# Mutating a three-helix minibinder against a response regulator

We begin with an 86-residue minibinder whose three helices all rested against its target, a response regulator from Xanthomonas campestris. Every structure and binding effect described here was computed, and none was measured.

The target: MRFSQQYGDALLSVFRNQHFGLSMPVASEPLVLVVEDDPDTLEFAASLLLSSGFNVVTAHDGDVASECLAANLEIAGIFTDLQMPSARSGYDLIIEARSNGSTIPAILTSGTSNPPRALPAHTTFMPKPYRPQDLIAQLRSVLRASEKETPAPQQC

The starting design: DNYSKSELIRLIKEVIKELTPLIEAIEEEGFDPKILRLLKFFVRRLKKLLDELESGKSVNEEQVARFLKQAYFTFPYVMEKLKENQ

This is the structural model for those sequences.
């Protein structure tokens, strides 16, 4: 295990050295579908994106996520776990969306170090654990690129 | 370089002890509940891990390492967001 005492001490020092206050929020962000079958991981991802100004809709498996995509034309991006063994995988979810003409940008995430060899169109990869700033930046980047292209209709 | 079980328990207790008054202060100031939710998530998960360690159950070392590393990545982001509102 690589989790050394240094990481534990660094965690503690972050809290002890910080000072805080509240002044100015800005929040007008696209709607992101977050797909995770572990409830704690789903809560973390949703909370993180909400804290960054994104609007969020959640799905606890790939089949619920497929229904969300079919029913909600305002979804601008997908952040999904790659493997969800009890239901449709994140990979298959995106493949299905592409077969229906969707160009909604997607980020696949996984606790394994290896991304799929072939990512679906408009899809990037984010390994777990991830730095919040990297995920937020990657989401904003792919959403901005999608705005410059004519989005495919999300009609079922 | 690695924590013993008793050292990890002590660290987790100290982190929870530091987080609790911070959460209370943020709640009292009427802070954006989205940041508060992230902090509460970590307190809840740290308490769960503490319960598992104190009960004598074996813990999945890979999962613990991943959680602590995710926390290590996330806490500076939270503090930066809190600082931006000063």
């Amino acid at each position: 295990m690589r989790f050394s005492q240094q990481y534990g001490d660094a965690l503690l020092s972050v809290f002890r050295n910080q000072h805080f206050g509240l002044s100015m929020p800005v929040a007008s962000e696209p709607l992101v579908l977050v797909v995770e079958d572990d409830p704690d991981t789903l809560e973390f991802a949703a909370s993180l994106l909400l804290s960054s100004g994104f609007n969020v809709v959640t799905a606890h498996d790939g089949d619920v996520a497929s229904e969300c995509l079919a029913a909600n034309l305002e979804i601008a991006g997908i952040f999904t776990d790659l493997q969800m063994p009890s239901a449709r995988s994140g990979y298959d979810l995106i493949i299905e969306a592409r077969s229906n003409g969707s160009t909604i940008p997607a980020i696949l995430t996984s606790g394994t170090s290896n991304p799929p060899r072939a990512l679906p169109a408009h899809t990037t990869f984010m390994p777990k654990p991830y730095r919040p700033q990297d995920l937020i930046a990657q989401l904003r980047s792919v959403l901005r690129a999608s705005e410059k292209e004519t989005p495919a209709p999300q009609q079922c | 370089d690695n924590y013993s079980k008793s050292e990890l328990i002590r660290l987790i207790k100290e982190v929870i002890k530091e987080l609790t008054p911070l959460i209370e202060a943020i709640e009292e100031e009427g802070f954006d509940p989205k940041i508060l939710r992230l902090l509460k998530f970590f307190v809840r998960r740290l308490k769960k891990l503490l319960d598992e360690l104190e009960s004598g159950k074996s813990v999945n070392e890979e999962q613990v390492a991943r959680f602590l590393k995710q926390a290590y990545f996330t806490f500076p982001y939270v503090m930066e967001k809190l600082k931006e509102n000063q």

Binder helix 1 lay against target Leu12, Phe15 and Phe20. Helix 2 ran along the target helix bearing Asp40, Glu43 and Phe44, while helix 3 reached both the target's N-terminal region and its loop from Pro129 to Arg131. Each candidate carried binder mutations chosen by a script and was made from, and compared with, the best design so far, the incumbent.

## Asn2 to Met, Glu18 to Asp, Gln70 to Phe

This candidate was predicted to bind less strongly than the starting design, and was dropped. Binder Glu18 had paired with target Arg16, while Gln70 had hydrogen-bonded to the backbone of target Tyr130, which a phenylalanine side chain cannot do. No reliable pose emerged to tell the effects apart.

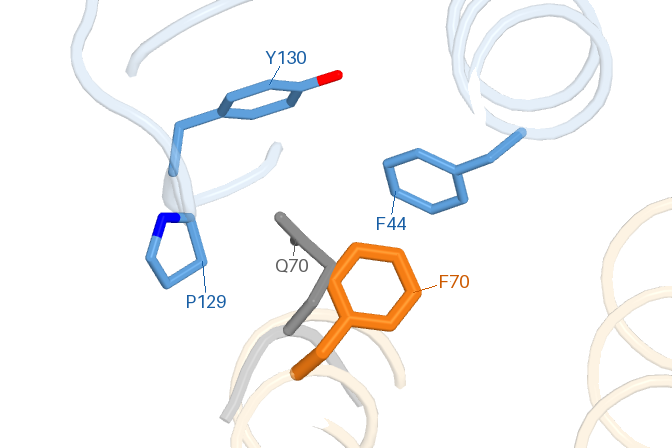
Gln70 to Phe overlaid by target Phe44, Pro129 and Tyr130, with the old side chain gray, the new one orange and the target blue. Here and below, any dashes link polar atoms that lie close in one sampled model; the text follows the consensus of the predictions, so the two can differ.

## Lys34 to Arg, Tyr77 to Ala, Glu80 to Ser

Under these mutations, predicted binding was worse. Binder Tyr77 had nestled against target Leu48, Pro132, Gln133 and Ile136 and hydrogen-bonded to Ser51 and Ser52. Losing its ring and hydroxyl was a plausible cause, though the mutations came together and the new placement was uncertain.

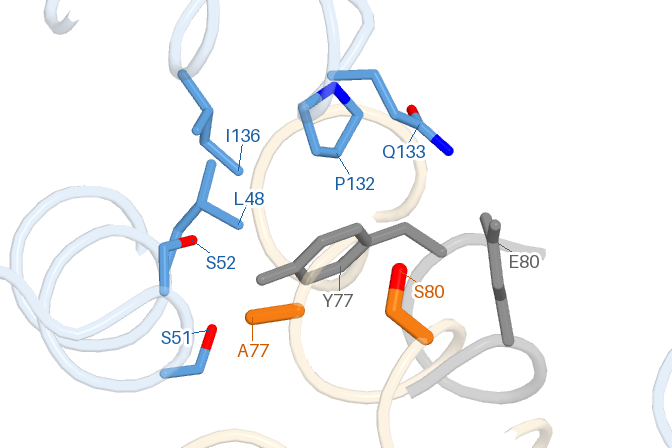
Tyr77 to Ala and Glu80 to Ser overlaid by target Leu48, Ser51, Ser52, Pro132, Gln133 and Ile136.

## Arg45 to Lys

This candidate was a stronger binder in the model and became the incumbent. Lysine kept arginine's salt bridge to target Asp40, but the binder shifted, bringing its Val15 onto target Phe3 and its Tyr72 onto target Met1 and Phe3. The benefit may have come from that resettling.

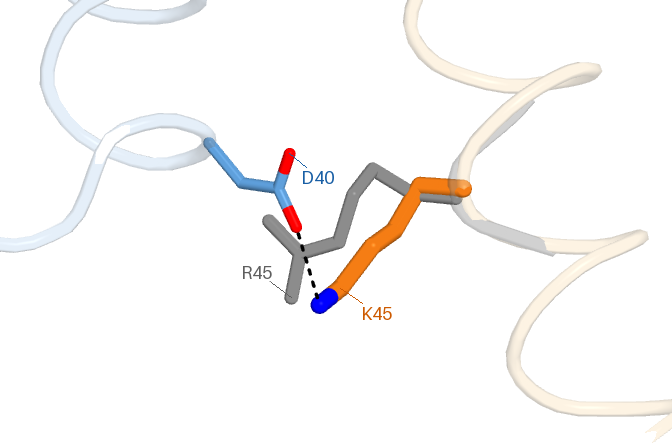
Arg45 to Lys overlaid beside target Asp40.

## Arg44 to Tyr, Glu80 to Asn, Leu82 to Trp

Together, these mutations severely compromised predicted affinity. Tyrosine removed the charge behind binder Arg44's salt bridge to target Glu43, and tryptophan may have been too bulky where Leu82 had met target Val14 and Phe20. Without a dependable pose, both explanations remained guesses.

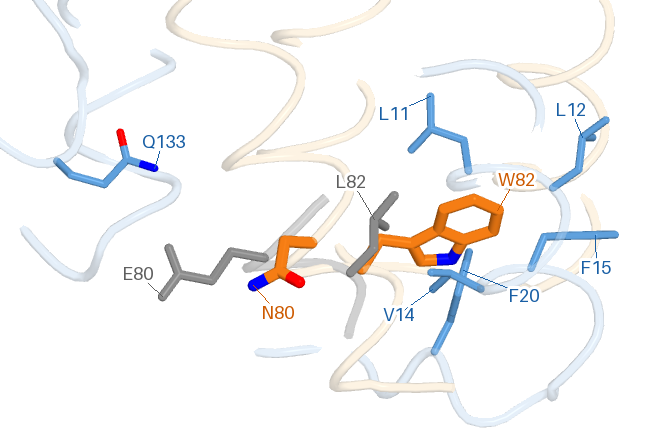
Leu82 to Trp and Glu80 to Asn overlaid by target Val14, Phe15, Phe20 and Gln133.

## Lys34 to Gln

Predicted affinity went up, and Gln34 was carried forward. Glutamine stayed against target Leu50 and Ser51 but gave up a hydrogen bond to the Ser23 backbone. As the pose moved, binder Lys48 lost its salt bridge to target Asp40, and Tyr72 left target Met1 and Phe3. These losses did not explain the gain.

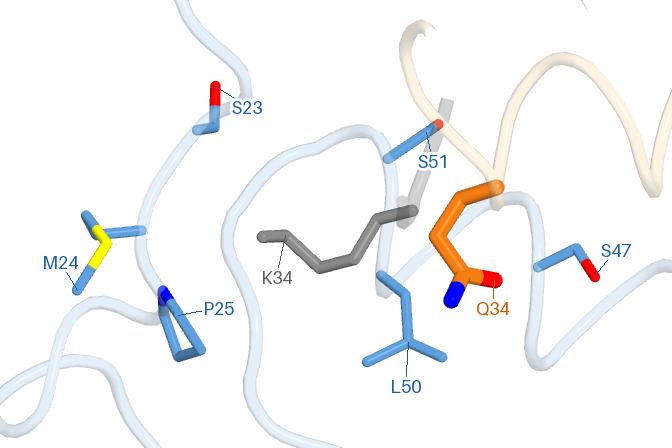
Lys34 to Gln near target Ser23, Leu50 and Ser51.

## Phe73 to Gln

This mutation greatly impaired modelled binding. The binder's ring had rested on target Pro129, Tyr130 and Arg131, and with glutamine the binder could not be placed reliably. A polar amide was probably a poor substitute for that hydrophobic cover.

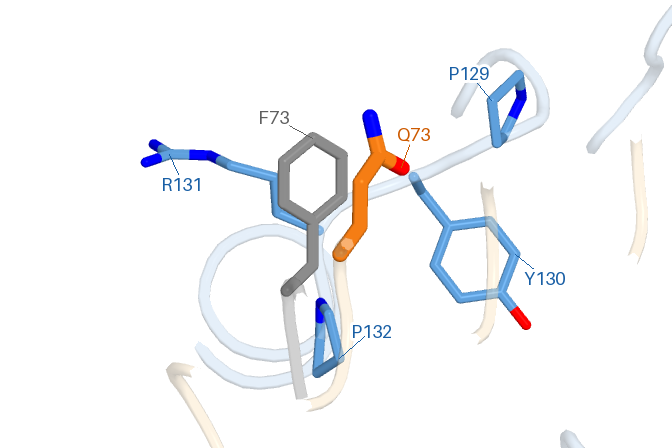
Phe73 to Gln beside target Pro129 through Pro132.

## Phe73 to Ile

This candidate was predicted to bind far less strongly than the incumbent, and its position was unresolved. Isoleucine is hydrophobic, so that property alone was apparently not enough. Its branch next to the backbone may have fitted the helix or the target loop badly.

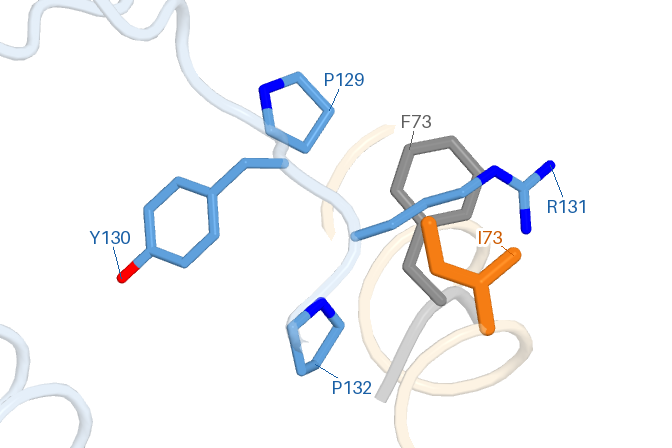
Phe73 to Ile overlaid beside target Pro129 through Pro132.

## Asp1 to Ser, Arg66 to Leu, Phe73 to Leu

Under these mutations, predicted binding was better, and all three were kept. Binder Leu73 preserved the contacts with target Pro129, Tyr130 and Arg131, perhaps because leucine, like phenylalanine, is nonpolar and branches farther out than isoleucine. Binder Leu66 retained target Pro129 but lost Gly111, and position 1 stayed disengaged. No single mutation could claim the gain.

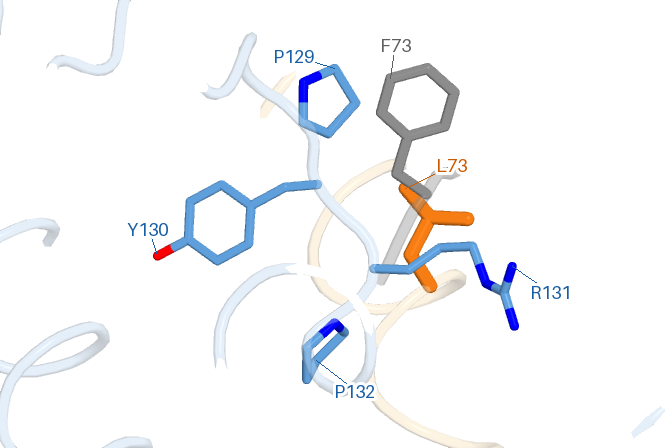
Phe73 to Leu beside target Pro129 through Pro132.

## Lys83 to Arg

This candidate was about level with the incumbent in predicted binding and was not adopted. Lysine had only grazed target Val14, and arginine found no lasting partner, as might be expected of a conservative change at the rim.

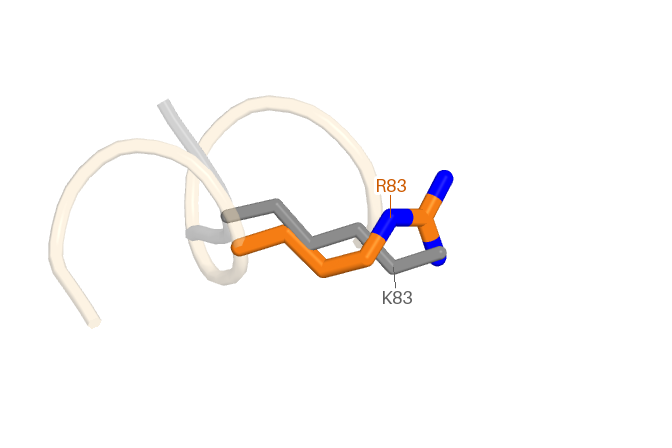
Lys83 to Arg overlaid, with no target residue near enough to draw.

## Glu18 to Tyr, Leu22 to Asp, Lys45 to Arg

Introduced together, these mutations compromised computed affinity. The pose shifted, aspartate lost binder Leu22's hydrophobic contact with target Leu11, and Tyr18 found nothing to hold. Arg45 still paired with target Asp40 but reversed an earlier favorable mutation, so several causes were possible.

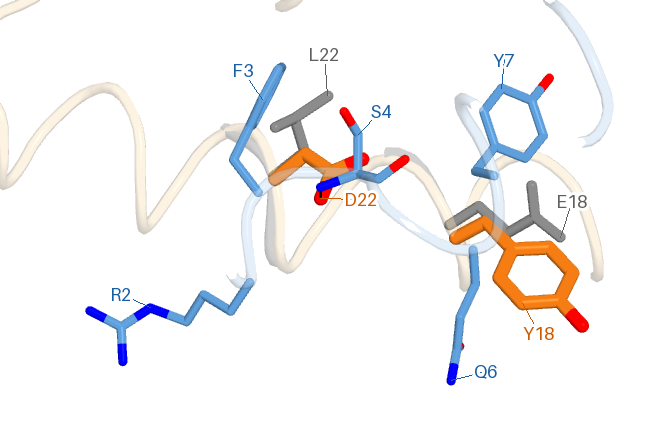
Glu18 to Tyr and Leu22 to Asp overlaid near target Phe3, Ser4, Gln6 and Tyr7.

## Gly30 to Asn, Arg44 to Glu, Leu66 to Ile

Predicted affinity went down. Reversing the charge at binder position 44 removed the salt bridge to target Glu43, and in the shifted pose Ile66 only brushed target Pro129. Either loss could have mattered, while position 30 stayed out of contact.

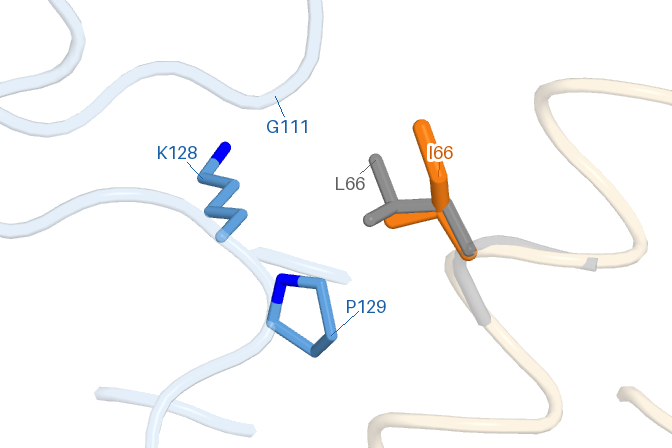
Leu66 to Ile overlaid near target Gly111, Lys128 and Pro129.

## Gln63 to Lys

This mutation had essentially no net effect on modelled binding, so the incumbent stood. Glutamine had lacked a stable partner, and although the binder moved, lysine scarcely reached target Asp38. The opposite charges formed no salt bridge.

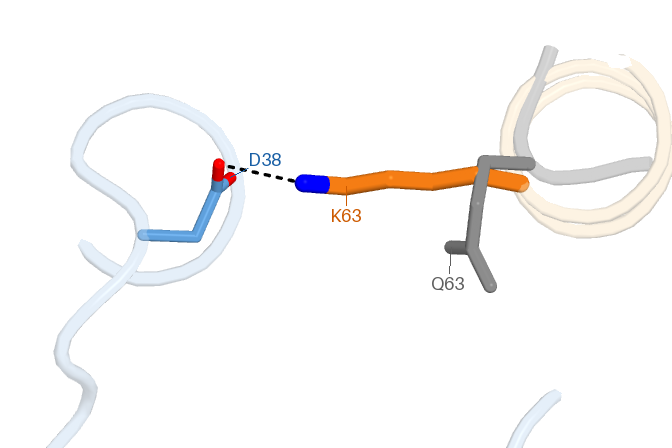
Gln63 to Lys near target Asp38.

## Phe41 to His, Pro76 to Asp, Met79 to Glu

This candidate was predicted to bind about as strongly as the incumbent and was set aside. Binder His41 gave up packing on target Asp40 and Phe44 but hydrogen-bonded to Glu43. Glu79 lost methionine's contacts with target Ala10 and Leu11, and Asp76 held nothing. In the altered pose, binder Leu66 gained target Lys128 while Tyr77 lost its bond to target Ser51. Gains and losses may have cancelled.

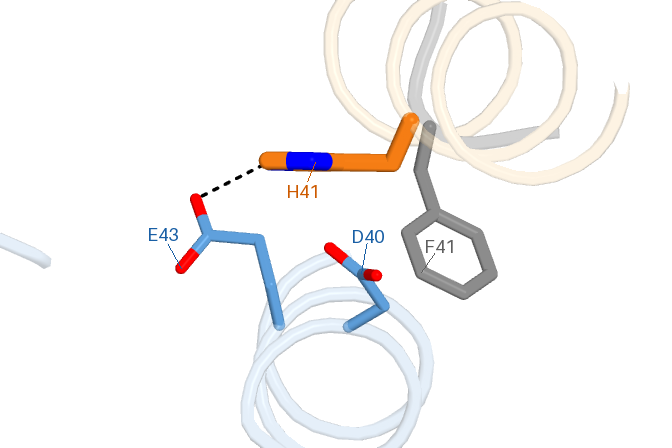
Phe41 to His overlaid beside target Asp40 and Glu43.

## Phe75 to Ala

Under this mutation, predicted binding was worse. The ring had lain against target Phe3 and Tyr7; without it the binder slid, putting alanine against target Val14 and Phe15. New contacts with target His19 and Phe20 apparently did not repay the lost aromatic packing.

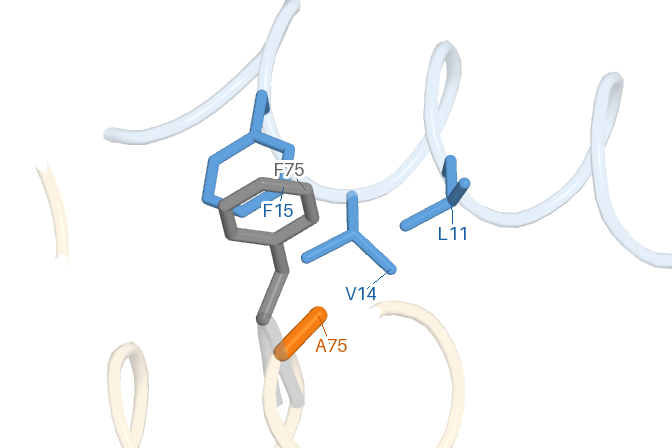
Phe75 to Ala overlaid near target Leu11, Val14 and Phe15.

## Leu38 to Phe

This candidate was a much weaker binder in the prediction. Leucine had fitted against target Phe44 and Ser47, and the larger, rigid ring may have crowded the two helices. There was no trustworthy pose to confirm this.

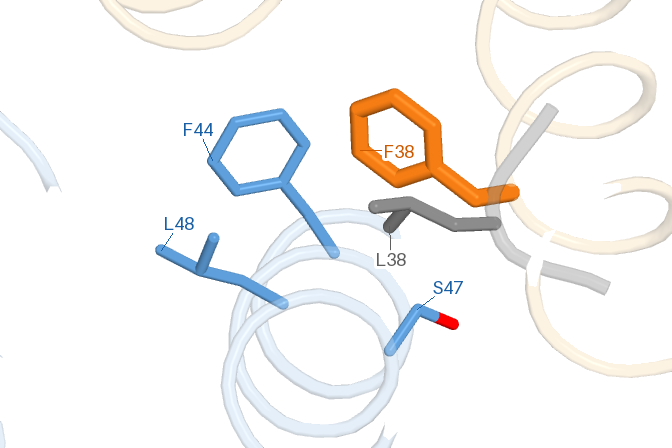
Leu38 to Phe beside target Phe44, Ser47 and Leu48.

## Gln70 to Glu

Introduced alone, this mutation badly compromised predicted affinity and left the docking uncertain. Glutamine had sat against target Phe44 and Pro129 and hydrogen-bonded to the Tyr130 backbone. Glutamate has nearly the same shape, so the likely problem was burying a charge or losing the amide's hydrogen-bond donor.

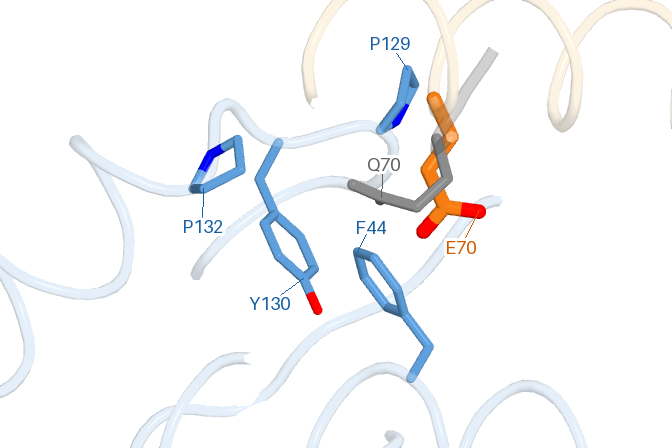
Gln70 to Glu among target Phe44, Pro129, Tyr130 and Pro132.

## Glu14 to Gly, Ala25 to Phe, Phe42 to Tyr

Predicted affinity fell. Yet in the shifted pose binder Phe25 gained target Phe20 and Tyr42 kept target Phe44, so the contacts offered little explanation. Glycine may have loosened helix 1, or the added hydroxyl may have been costly to bury.

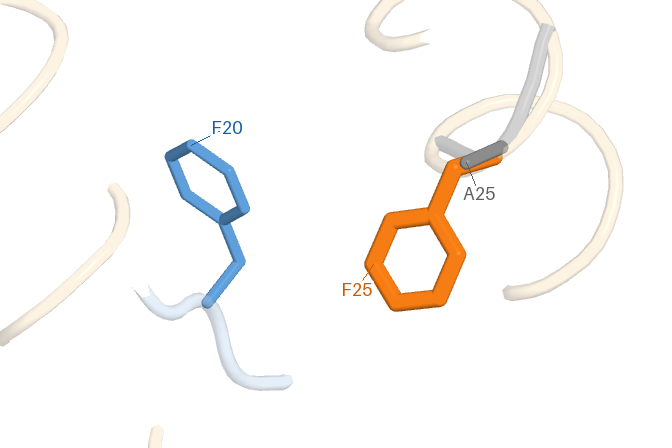
Ala25 to Phe overlaid beside target Phe20.

## Ile35 to Leu, Glu61 to Leu, Lys69 to Glu

These mutations enhanced modelled binding and were kept. Binder Leu35 only skimmed target Ser51, as before, Leu61 had no firm partner, and Glu69 drew back from target Pro129. Elsewhere, helix 1 gained target Ser4 and Gly8, though binder Glu18 approached the like charge of target Asp9, and helix 3 lost some packing. The source of the gain stayed unclear.

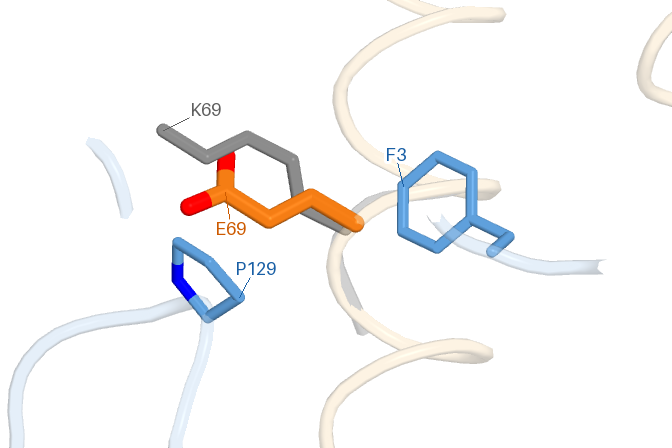
Lys69 to Glu near target Phe3 and Pro129.

## What this target wanted

That last candidate was the best overall, with a confidently modelled interface and far better predicted binding than the start. Its new residues were Ser1, Gln34, Leu35, Lys45, Leu61, Leu66, Glu69 and Leu73.

The final design: SNYSKSELIRLIKEVIKELTPLIEAIEEEGFDPQLLRLLKFFVRKLKKLLDELESGKSVNLEQVALFLEQAYLTFPYVMEKLKENQ

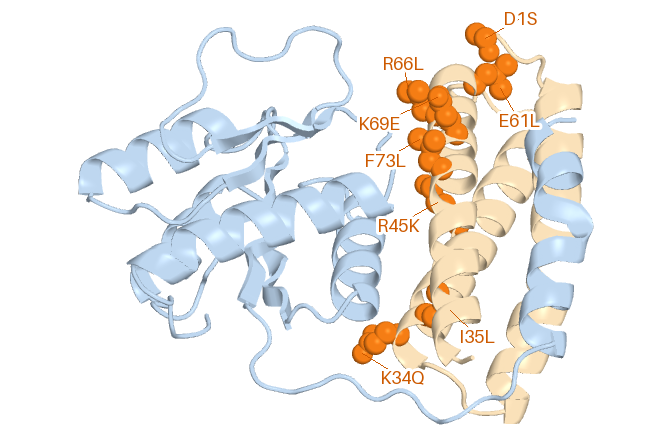
The final complex, with the target pale blue, the binder pale orange and the side chains changed from the start as orange spheres.

The predictions favored a close fit around target Phe44 and the Pro129 loop. On the binder, that meant leucine at 38, a neutral, hydrogen-bonding glutamine at 70, and leucine or phenylalanine at 73. They also favored an aromatic ring at 75 against the target's N-terminal helix, lysine at 45 facing target Asp40, and glutamine over lysine at 34. Combined mutations suggested, less firmly, keeping binder Tyr77 by target Ser51 and Ser52, Arg44 opposite target Glu43, and a hydrophobic residue at 22.

What the predictions most clearly disfavored on the binder was a bulky ring at 38, a negative charge at 70, and a polar or beta-branched side chain at 73.